Biochemist: The target is an EexN family lipoprotein from Providencia: MSKYFLLVNIIISVITTSGCNDKTSVEWYVNNHDDLVAKYTECLLTDSWHDIACKNVRSAKNHEANELDIQEGLKVAQQELFEIRESLLVSDLNTLSK

The starting nanobody, numbered sequentially along its chain, is: QVQLQESGGGLVQAGGSLRLSCKASGIALRTYNTTWYRQAPGKERELVALISYRGLAVTVDSVKGRFTISRDNVQNTVYLEMNNLKPEDTAVYYCNAVNVHIGANYWGQGTQVTVSS

Predicted starting complex, target first:
């Protein structure tokens, strides 16, 4: 069982991991669903769709939209967004109350 | 008694760095959404950065890439790491902690940041 079997596996792994992606590329988000959901949530909150990372994560979200972990993650993200927006409204109501 | 105490402000040259701290007593920040706001003279208070109780950290566009918000649950402290500071970052920086589930809202007294050109 040979050194050739191990070498083939090593070569295949190196080939399939072509290039280091920055953590904002479409390829990164397609392969890293936790980062996808977190960044997409940030972009929704800040409405920063002109930002390249936000454009890329939206493309990745559209590509992965049928994956169950994406659907579940986006549902949780919407709840978190609602709570963040409520927090900011509360902060604004009390910013000059002193 | 609940208290938020900001520290780490001061005078710094443009291009410099500061790290602000917001240390809490009487509450656990891990259950709060914590926000940094700033207010420059003659301007309205504005949002700078937020870290949610779940750990989502966001910054506004004007400081993106330069400021980072983080939380240390052991030290019960939220930080704002400010790099590549500009004169327009000059302001009083305020820490705010909100838990909407119990209706809690706390503010610190603020810390002055002055960036000279």

Structural biologist: All structures and binding effects discussed here are computed predictions, not experimental measurements.

Biochemist: The first round makes L50M and L56G in the binder's CDR2 loop. Leu50 rests on target Ile84 and Leu88, and Leu56 on target Thr41 and Glu80. Is the effect on affinity enhancing, neutral or detrimental?

Structural biologist: Detrimental, by prediction, so the starting design stays. No reliable binding pose emerges. Glycine removes a side chain and methionine is more flexible than leucine, so either might loosen the packing.

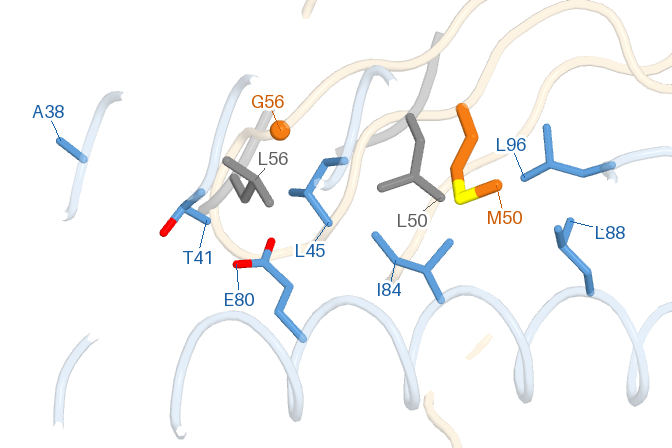
L50M and L56G near target Thr41, Glu80, Ile84 and Leu88, with old side chains gray, new ones orange and target residues blue. Dashes in these pictures mark polar contacts in a single prediction; the text counts only contacts that most of the models share.

Biochemist: Next come A57P and H101F. Binder Ala57 grazes target Glu42, while His101 hydrogen-bonds to target Glu83. Is this variant predicted to be the better binder?

Structural biologist: No, predicted worse, and its placement is uncertain. Phenylalanine cannot make histidine's hydrogen bond, which may matter, though proline arrives with it.

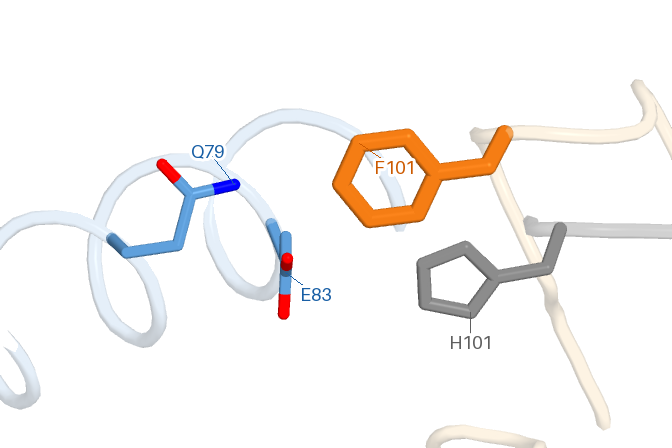
H101F beside target Gln79 and Glu83.

Biochemist: In CDR3, Val100 lies against target Glu86 and Ser87, and Asn105 against target Val90 and Asn94. Do V100I and N105L make the binder weaker?

Structural biologist: No, it is predicted stronger, and becomes the best design so far. Ile100 meets target Glu83 and Glu86, Leu105 keeps the same partners, and binder Trp107 gains a hydrogen bond to target Asn94. Extra hydrocarbon probably covers the helix better, though neither mutation is tested alone.

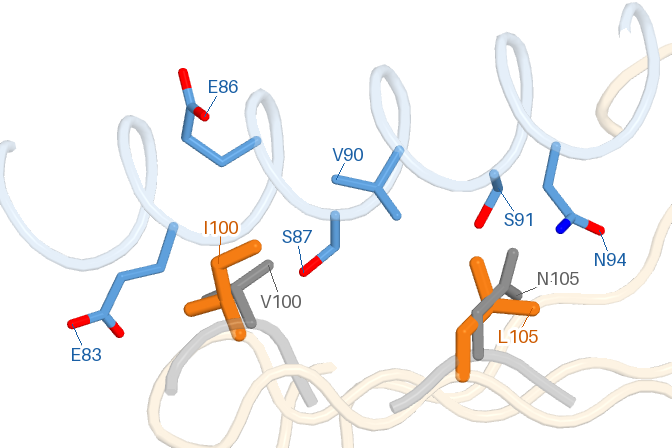
V100I and N105L along target Glu83, Glu86, Val90 and Asn94.

Biochemist: Binder His101 presses against target Glu83 and hydrogen-bonds to it, while neighbouring Ile102 has no lasting contact. What consequence do H101L and I102T have?

Structural biologist: Predicted binding becomes much weaker. Neither new residue holds the target, and the binder shifts: its Arg54 gains a salt bridge to target Glu83, but its Ile100 leaves target Glu86. Histidine may help anchor the loop.

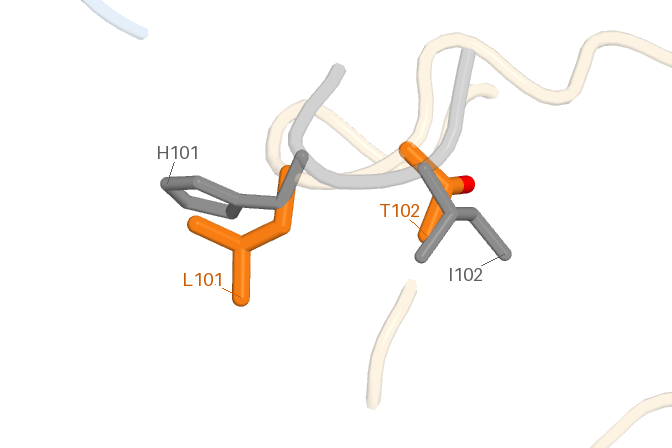
H101L and I102T, with the earlier binder superimposed on the new pose.

Biochemist: Binder Val58 touches target Leu45, and Val98 touches target Ser87. With V58L and V98S, how would it fare against the best design so far?

Structural biologist: Likely far worse, with no dependable pose. Serine may give up useful nonpolar packing, or leucine may crowd its site; this round cannot separate them.

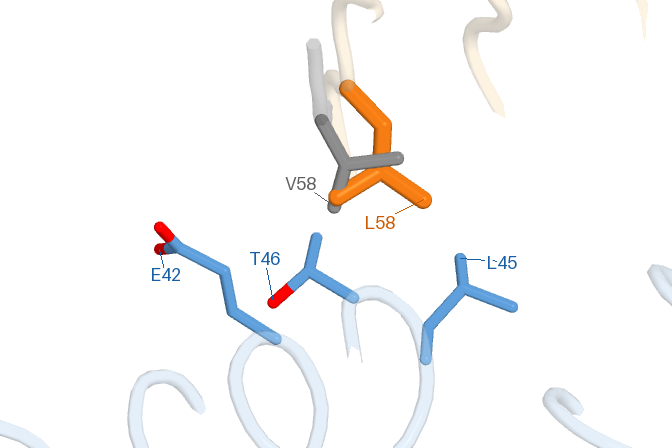
V58L near target Glu42, Leu45 and Thr46.

Biochemist: Binder Asn96 hydrogen-bonds to target Ser91, and Leu105 covers target Val90 and Asn94. Characterise the outcome of N96L with L105T.

Structural biologist: Severely impaired binding is predicted, and the model cannot place the binder convincingly. Leucine's side chain cannot hydrogen-bond and threonine offers less nonpolar surface, so both could contribute.

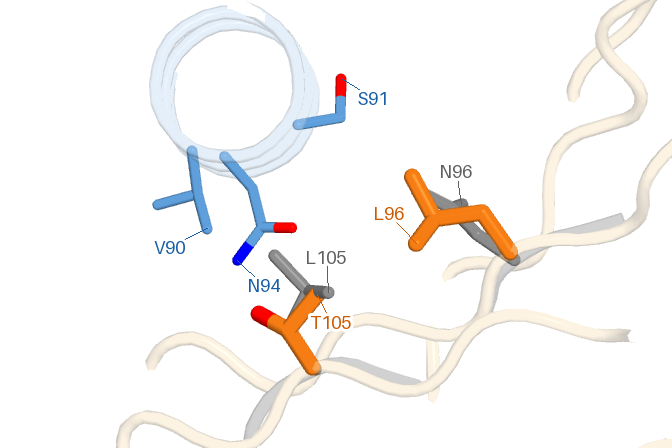
N96L and L105T by target Val90, Ser91 and Asn94.

Biochemist: Binder Ser52 hydrogen-bonds to target Glu80 and touches target Ile84, while binder Arg54 leans on that same glutamate. How would you classify S52M with R54I?

Structural biologist: Strongly detrimental in the prediction, with no trustworthy pose. Two nonpolar replacements probably leave the target's carboxylate short of polar partners.

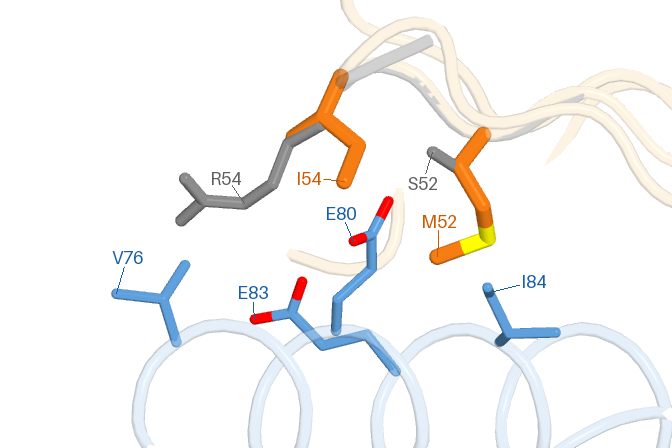
S52M and R54I overlaid on the earlier pose, near target Val76, Glu80 and Ile84.

Biochemist: Now I100A and L105I. Binder Ile100 sits on target Glu83 and Glu86, and Leu105 on target Val90 and Asn94. Is this variant predicted to bind better?

Structural biologist: No, predicted far worse. Ala100 retains only target Glu86, and Ile105 only target Val90. Shortening one side chain and moving the other's branch seems to cost more than binder Asn33 and Tyr53 recover through new contacts with target Glu83.

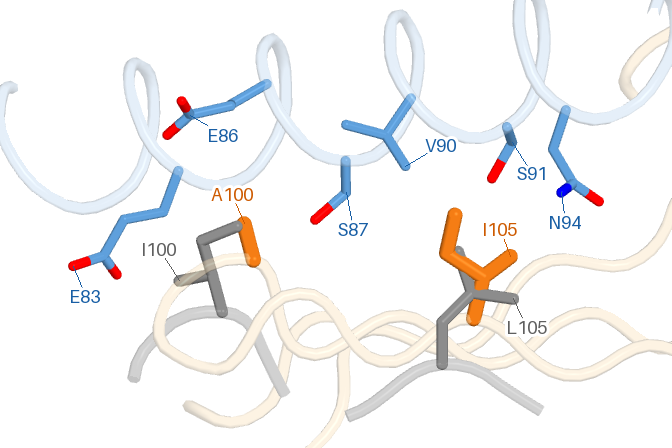
I100A and L105I along target Glu83, Glu86, Val90 and Asn94.

Biochemist: S52R replaces the serine bonded to target Glu80, and I100S the isoleucine against target Glu83 and Glu86. Do they weaken the binder?

Structural biologist: Yes, it is predicted much weaker, with no settled pose. Arginine complements the nearby acids in charge but may be too bulky here, while serine probably sacrifices isoleucine's packing.

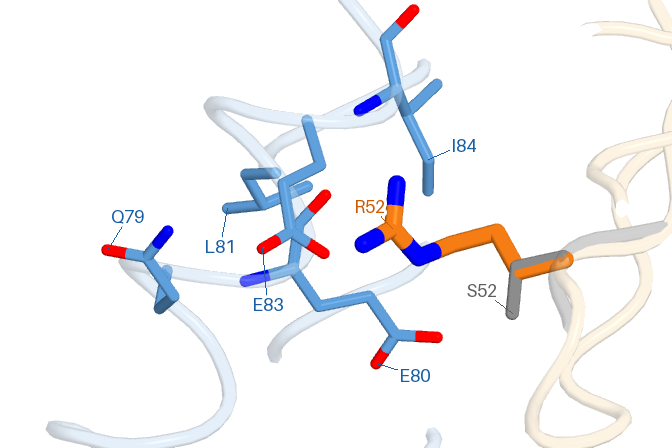
S52R overlaid on the earlier pose, near target Glu80, Glu83 and Ile84.

Biochemist: Binder Arg54 contacts target Glu80, and Leu105 contacts target Val90 and Asn94. What do R54Y and L105H do to binding?

Structural biologist: It is expected to become far weaker, and the geometry is unresolved. Removing a positive charge beside an acidic patch could hurt, as could putting a polar ring against valine.

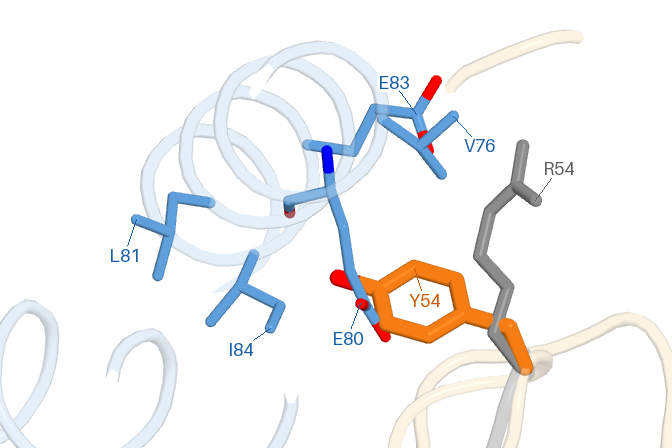
R54Y overlaid on the earlier pose, near target Val76, Glu80 and Glu83.

Biochemist: Were the binder to carry S52K alone, replacing the serine against target Glu80 and Ile84, how would it fare?

Structural biologist: Likely far worse than the best design so far, with no credible pose. This isolates position 52. Methionine, arginine and lysine are all long, so I infer that the site needs a small hydrogen-bonding residue more than a positive charge.

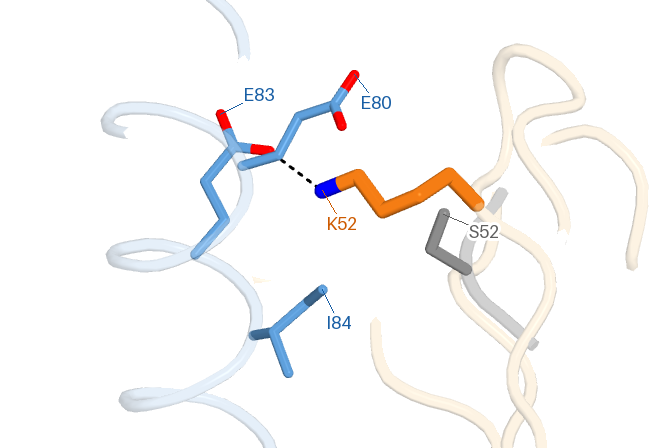
S52K beside target Glu80, Glu83 and Ile84.

Biochemist: Binder Leu50 nestles against target Ile84 and Leu88, and Asn96 hydrogen-bonds to target Ser91. Characterise L50S with N96H.

Structural biologist: Greatly impaired binding, as modelled, with no clear arrangement. Serine would leave the hydrophobic patch poorly covered, and histidine may not reproduce asparagine's bonding geometry.

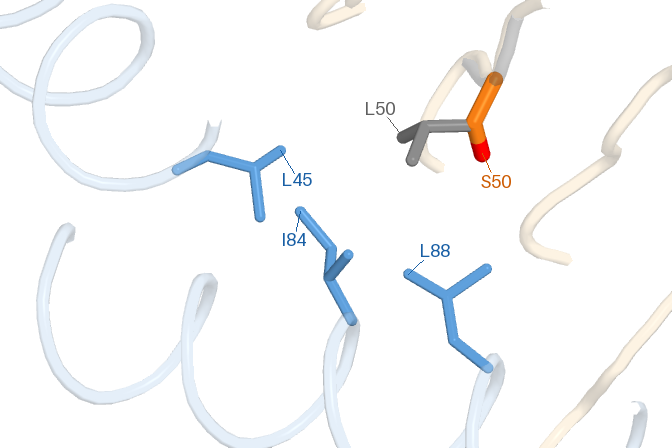
L50S overlaid on the earlier pose, near target Leu45, Ile84 and Leu88.

Biochemist: In the best design so far, Leu56 only brushes target Ala38, Thr41, Glu42, Glu80 and Ile84. Is L56H enhancing, neutral or detrimental?

Structural biologist: Enhancing, by prediction, and it is carried forward. His56 settles against target Thr41, Leu45 and Glu80, hydrogen-bonding to that glutamate, while binder Tyr53 adds packing against target Glu83. A compact polar ring seems to suit this partly greasy, partly acidic site.

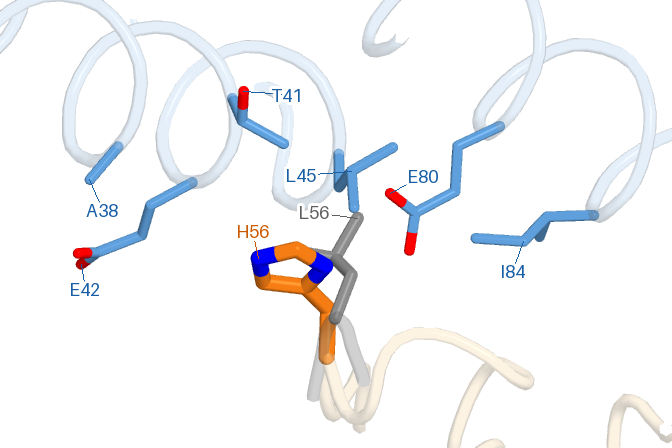
L56H among target Thr41, Leu45 and Glu80.

Biochemist: H56W replaces that histidine bonded to target Glu80, and L105Y the leucine on target Val90 and Asn94. Is this variant predicted to be better?

Structural biologist: No, predicted worse. Trp56 spreads onto target Ala38 and Glu42 but lacks the hydrogen bond. Tyr105 gains one to target Asn94, yet binder Ser52 loses packing on target Glu80, as do binder Tyr53 and His101 on target Glu83. The larger rings may loosen the hold on these glutamates.

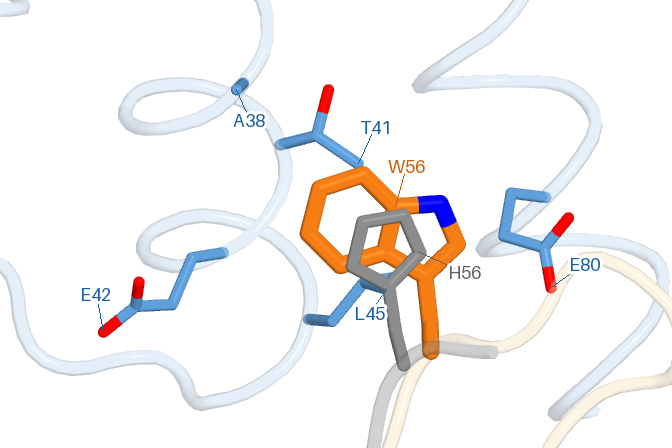
H56W among target Ala38, Thr41, Glu42, Leu45 and Glu80.

Biochemist: Ala28, in CDR1, makes no persistent contact, and binder Val58 touches target Leu45. Do A28S and V58L make a weaker binder?

Structural biologist: No, a stronger one is predicted, and both are kept. Ser28 stays out of steady contact, while Leu58 spans target Leu45 and Ile84. That longer reach is a plausible cause, though not isolated. It also casts suspicion on V98S in the earlier pairing.

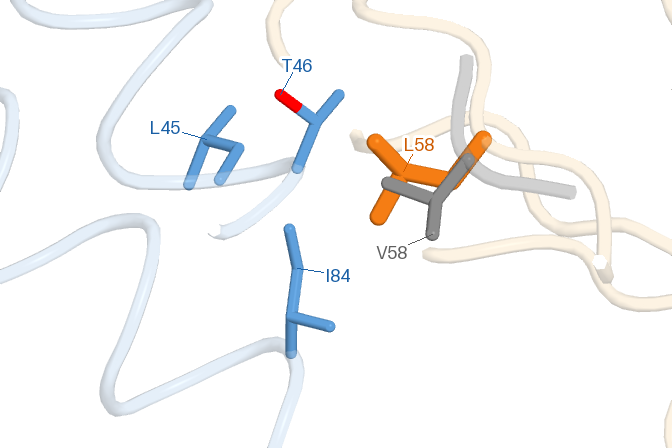
V58L beside target Leu45, Thr46 and Ile84.

Biochemist: Neither Ala57 nor Ala104 of the binder now engages the target consistently. What consequence do A57P and A104S have?

Structural biologist: Essentially none on predicted binding, so they are not adopted. Neither new residue makes a stable contact, although binder Tyr53 loses its hydrogen bond to target Glu83. Proline being tolerated here suggests that H101F was the earlier liability.

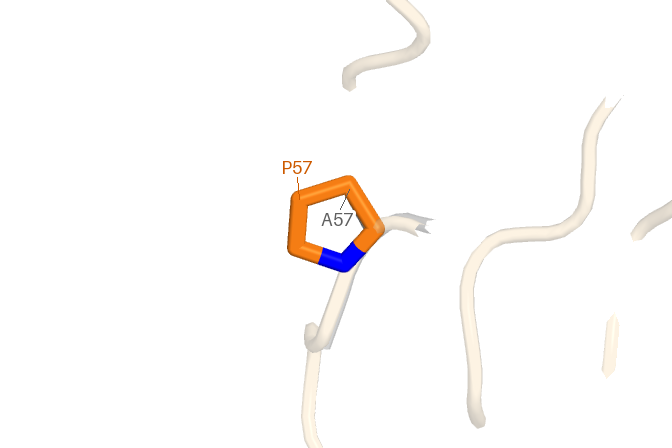
A57P in the binder, in close-up.

Biochemist: Binder Thr35 skims target Leu88, and Leu50 lies on target Ile84 and Leu88. With T35Y and L50F, how would it compare with the best design so far?

Structural biologist: Likely far worse. Tyr35 reaches target Ser87 and Leu88 and hydrogen-bonds to the backbone of target Ile84, but Phe50 holds only that isoleucine. Binder Leu58 trades target Ile84 for Thr46, and binder Val98 loses target Val90. Two aromatic rings probably overfill the space.

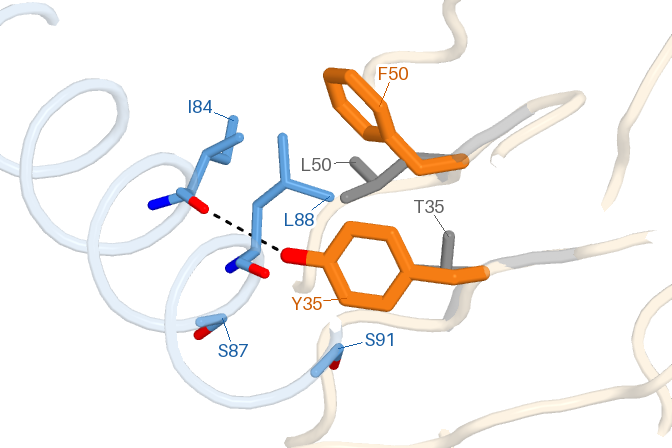
T35Y and L50F against target Ile84, Ser87 and Leu88.

Biochemist: Binder Tyr53 lies against target Glu80 and Glu83, hydrogen-bonding to the latter, and Leu105 covers target Val90 and Asn94. Characterise Y53R with L105N.

Structural biologist: Predicted binding is about unchanged, so neither is kept. Arg53 forms a salt bridge with target Glu83, while Asn105 touches only target Val90. Binder Arg54 loses its salt bridge to target Glu80, and Trp107 its contacts with target Asn94 and Thr95. Gains and losses may cancel.

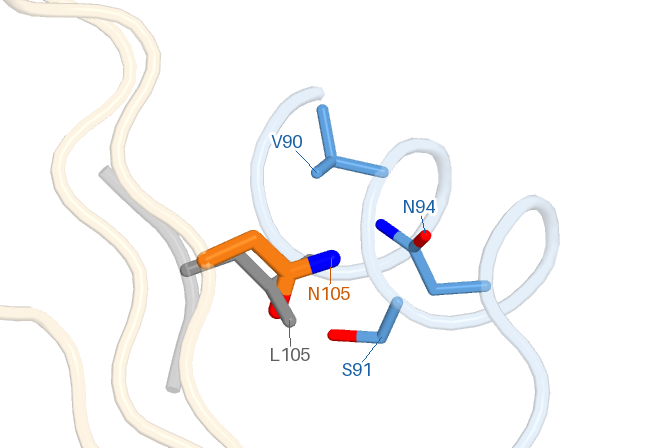
L105N near target Val90, Ser91 and Asn94.

Biochemist: Which design is best overall?

Structural biologist: The one carrying A28S, L56H, V58L, V100I and N105L. It is predicted to bind far better than the start, with a confidently modelled interface. Its sequence is: QVQLQESGGGLVQAGGSLRLSCKASGISLRTYNTTWYRQAPGKERELVALISYRGHALTVDSVKGRFTISRDNVQNTVYLEMNNLKPEDTAVYYCNAVNIHIGALYWGQGTQVTVSS

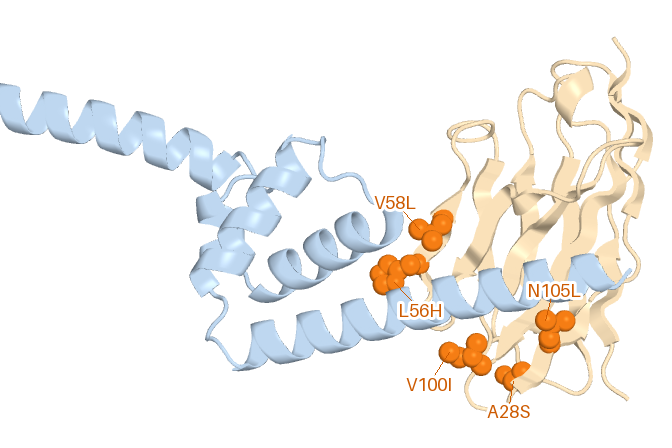
The final complex, with the target pale blue, the binder pale orange and side chains that differ from the start as orange spheres.

Biochemist: What does this target want from a binder?

Structural biologist: The predictions favor well-fitted polar partners for target Glu80 and Glu83. On the binder, that means a small Ser52, a positive Arg54, and hydrogen-bonding His56 and His101, with tyrosine or perhaps arginine at 53.

They also favor medium aliphatic side chains: binder Leu50 and Leu58 over the patch formed by target Leu45, Ile84 and Leu88, and binder Val98, Ile100 and Leu105 along the helix from target Glu83 to Asn94. Binder Asn96 and Trp107 add hydrogen bonds to target Ser91 and Asn94, respectively.

They disfavor long side chains at binder position 52, nonpolar replacements at 96 or 101, shrinking 50, 98 or 100, and large aromatic rings at 35, 50 or 56. Only S52K and L56H are tested alone, so the preferences drawn from paired mutations are less certain.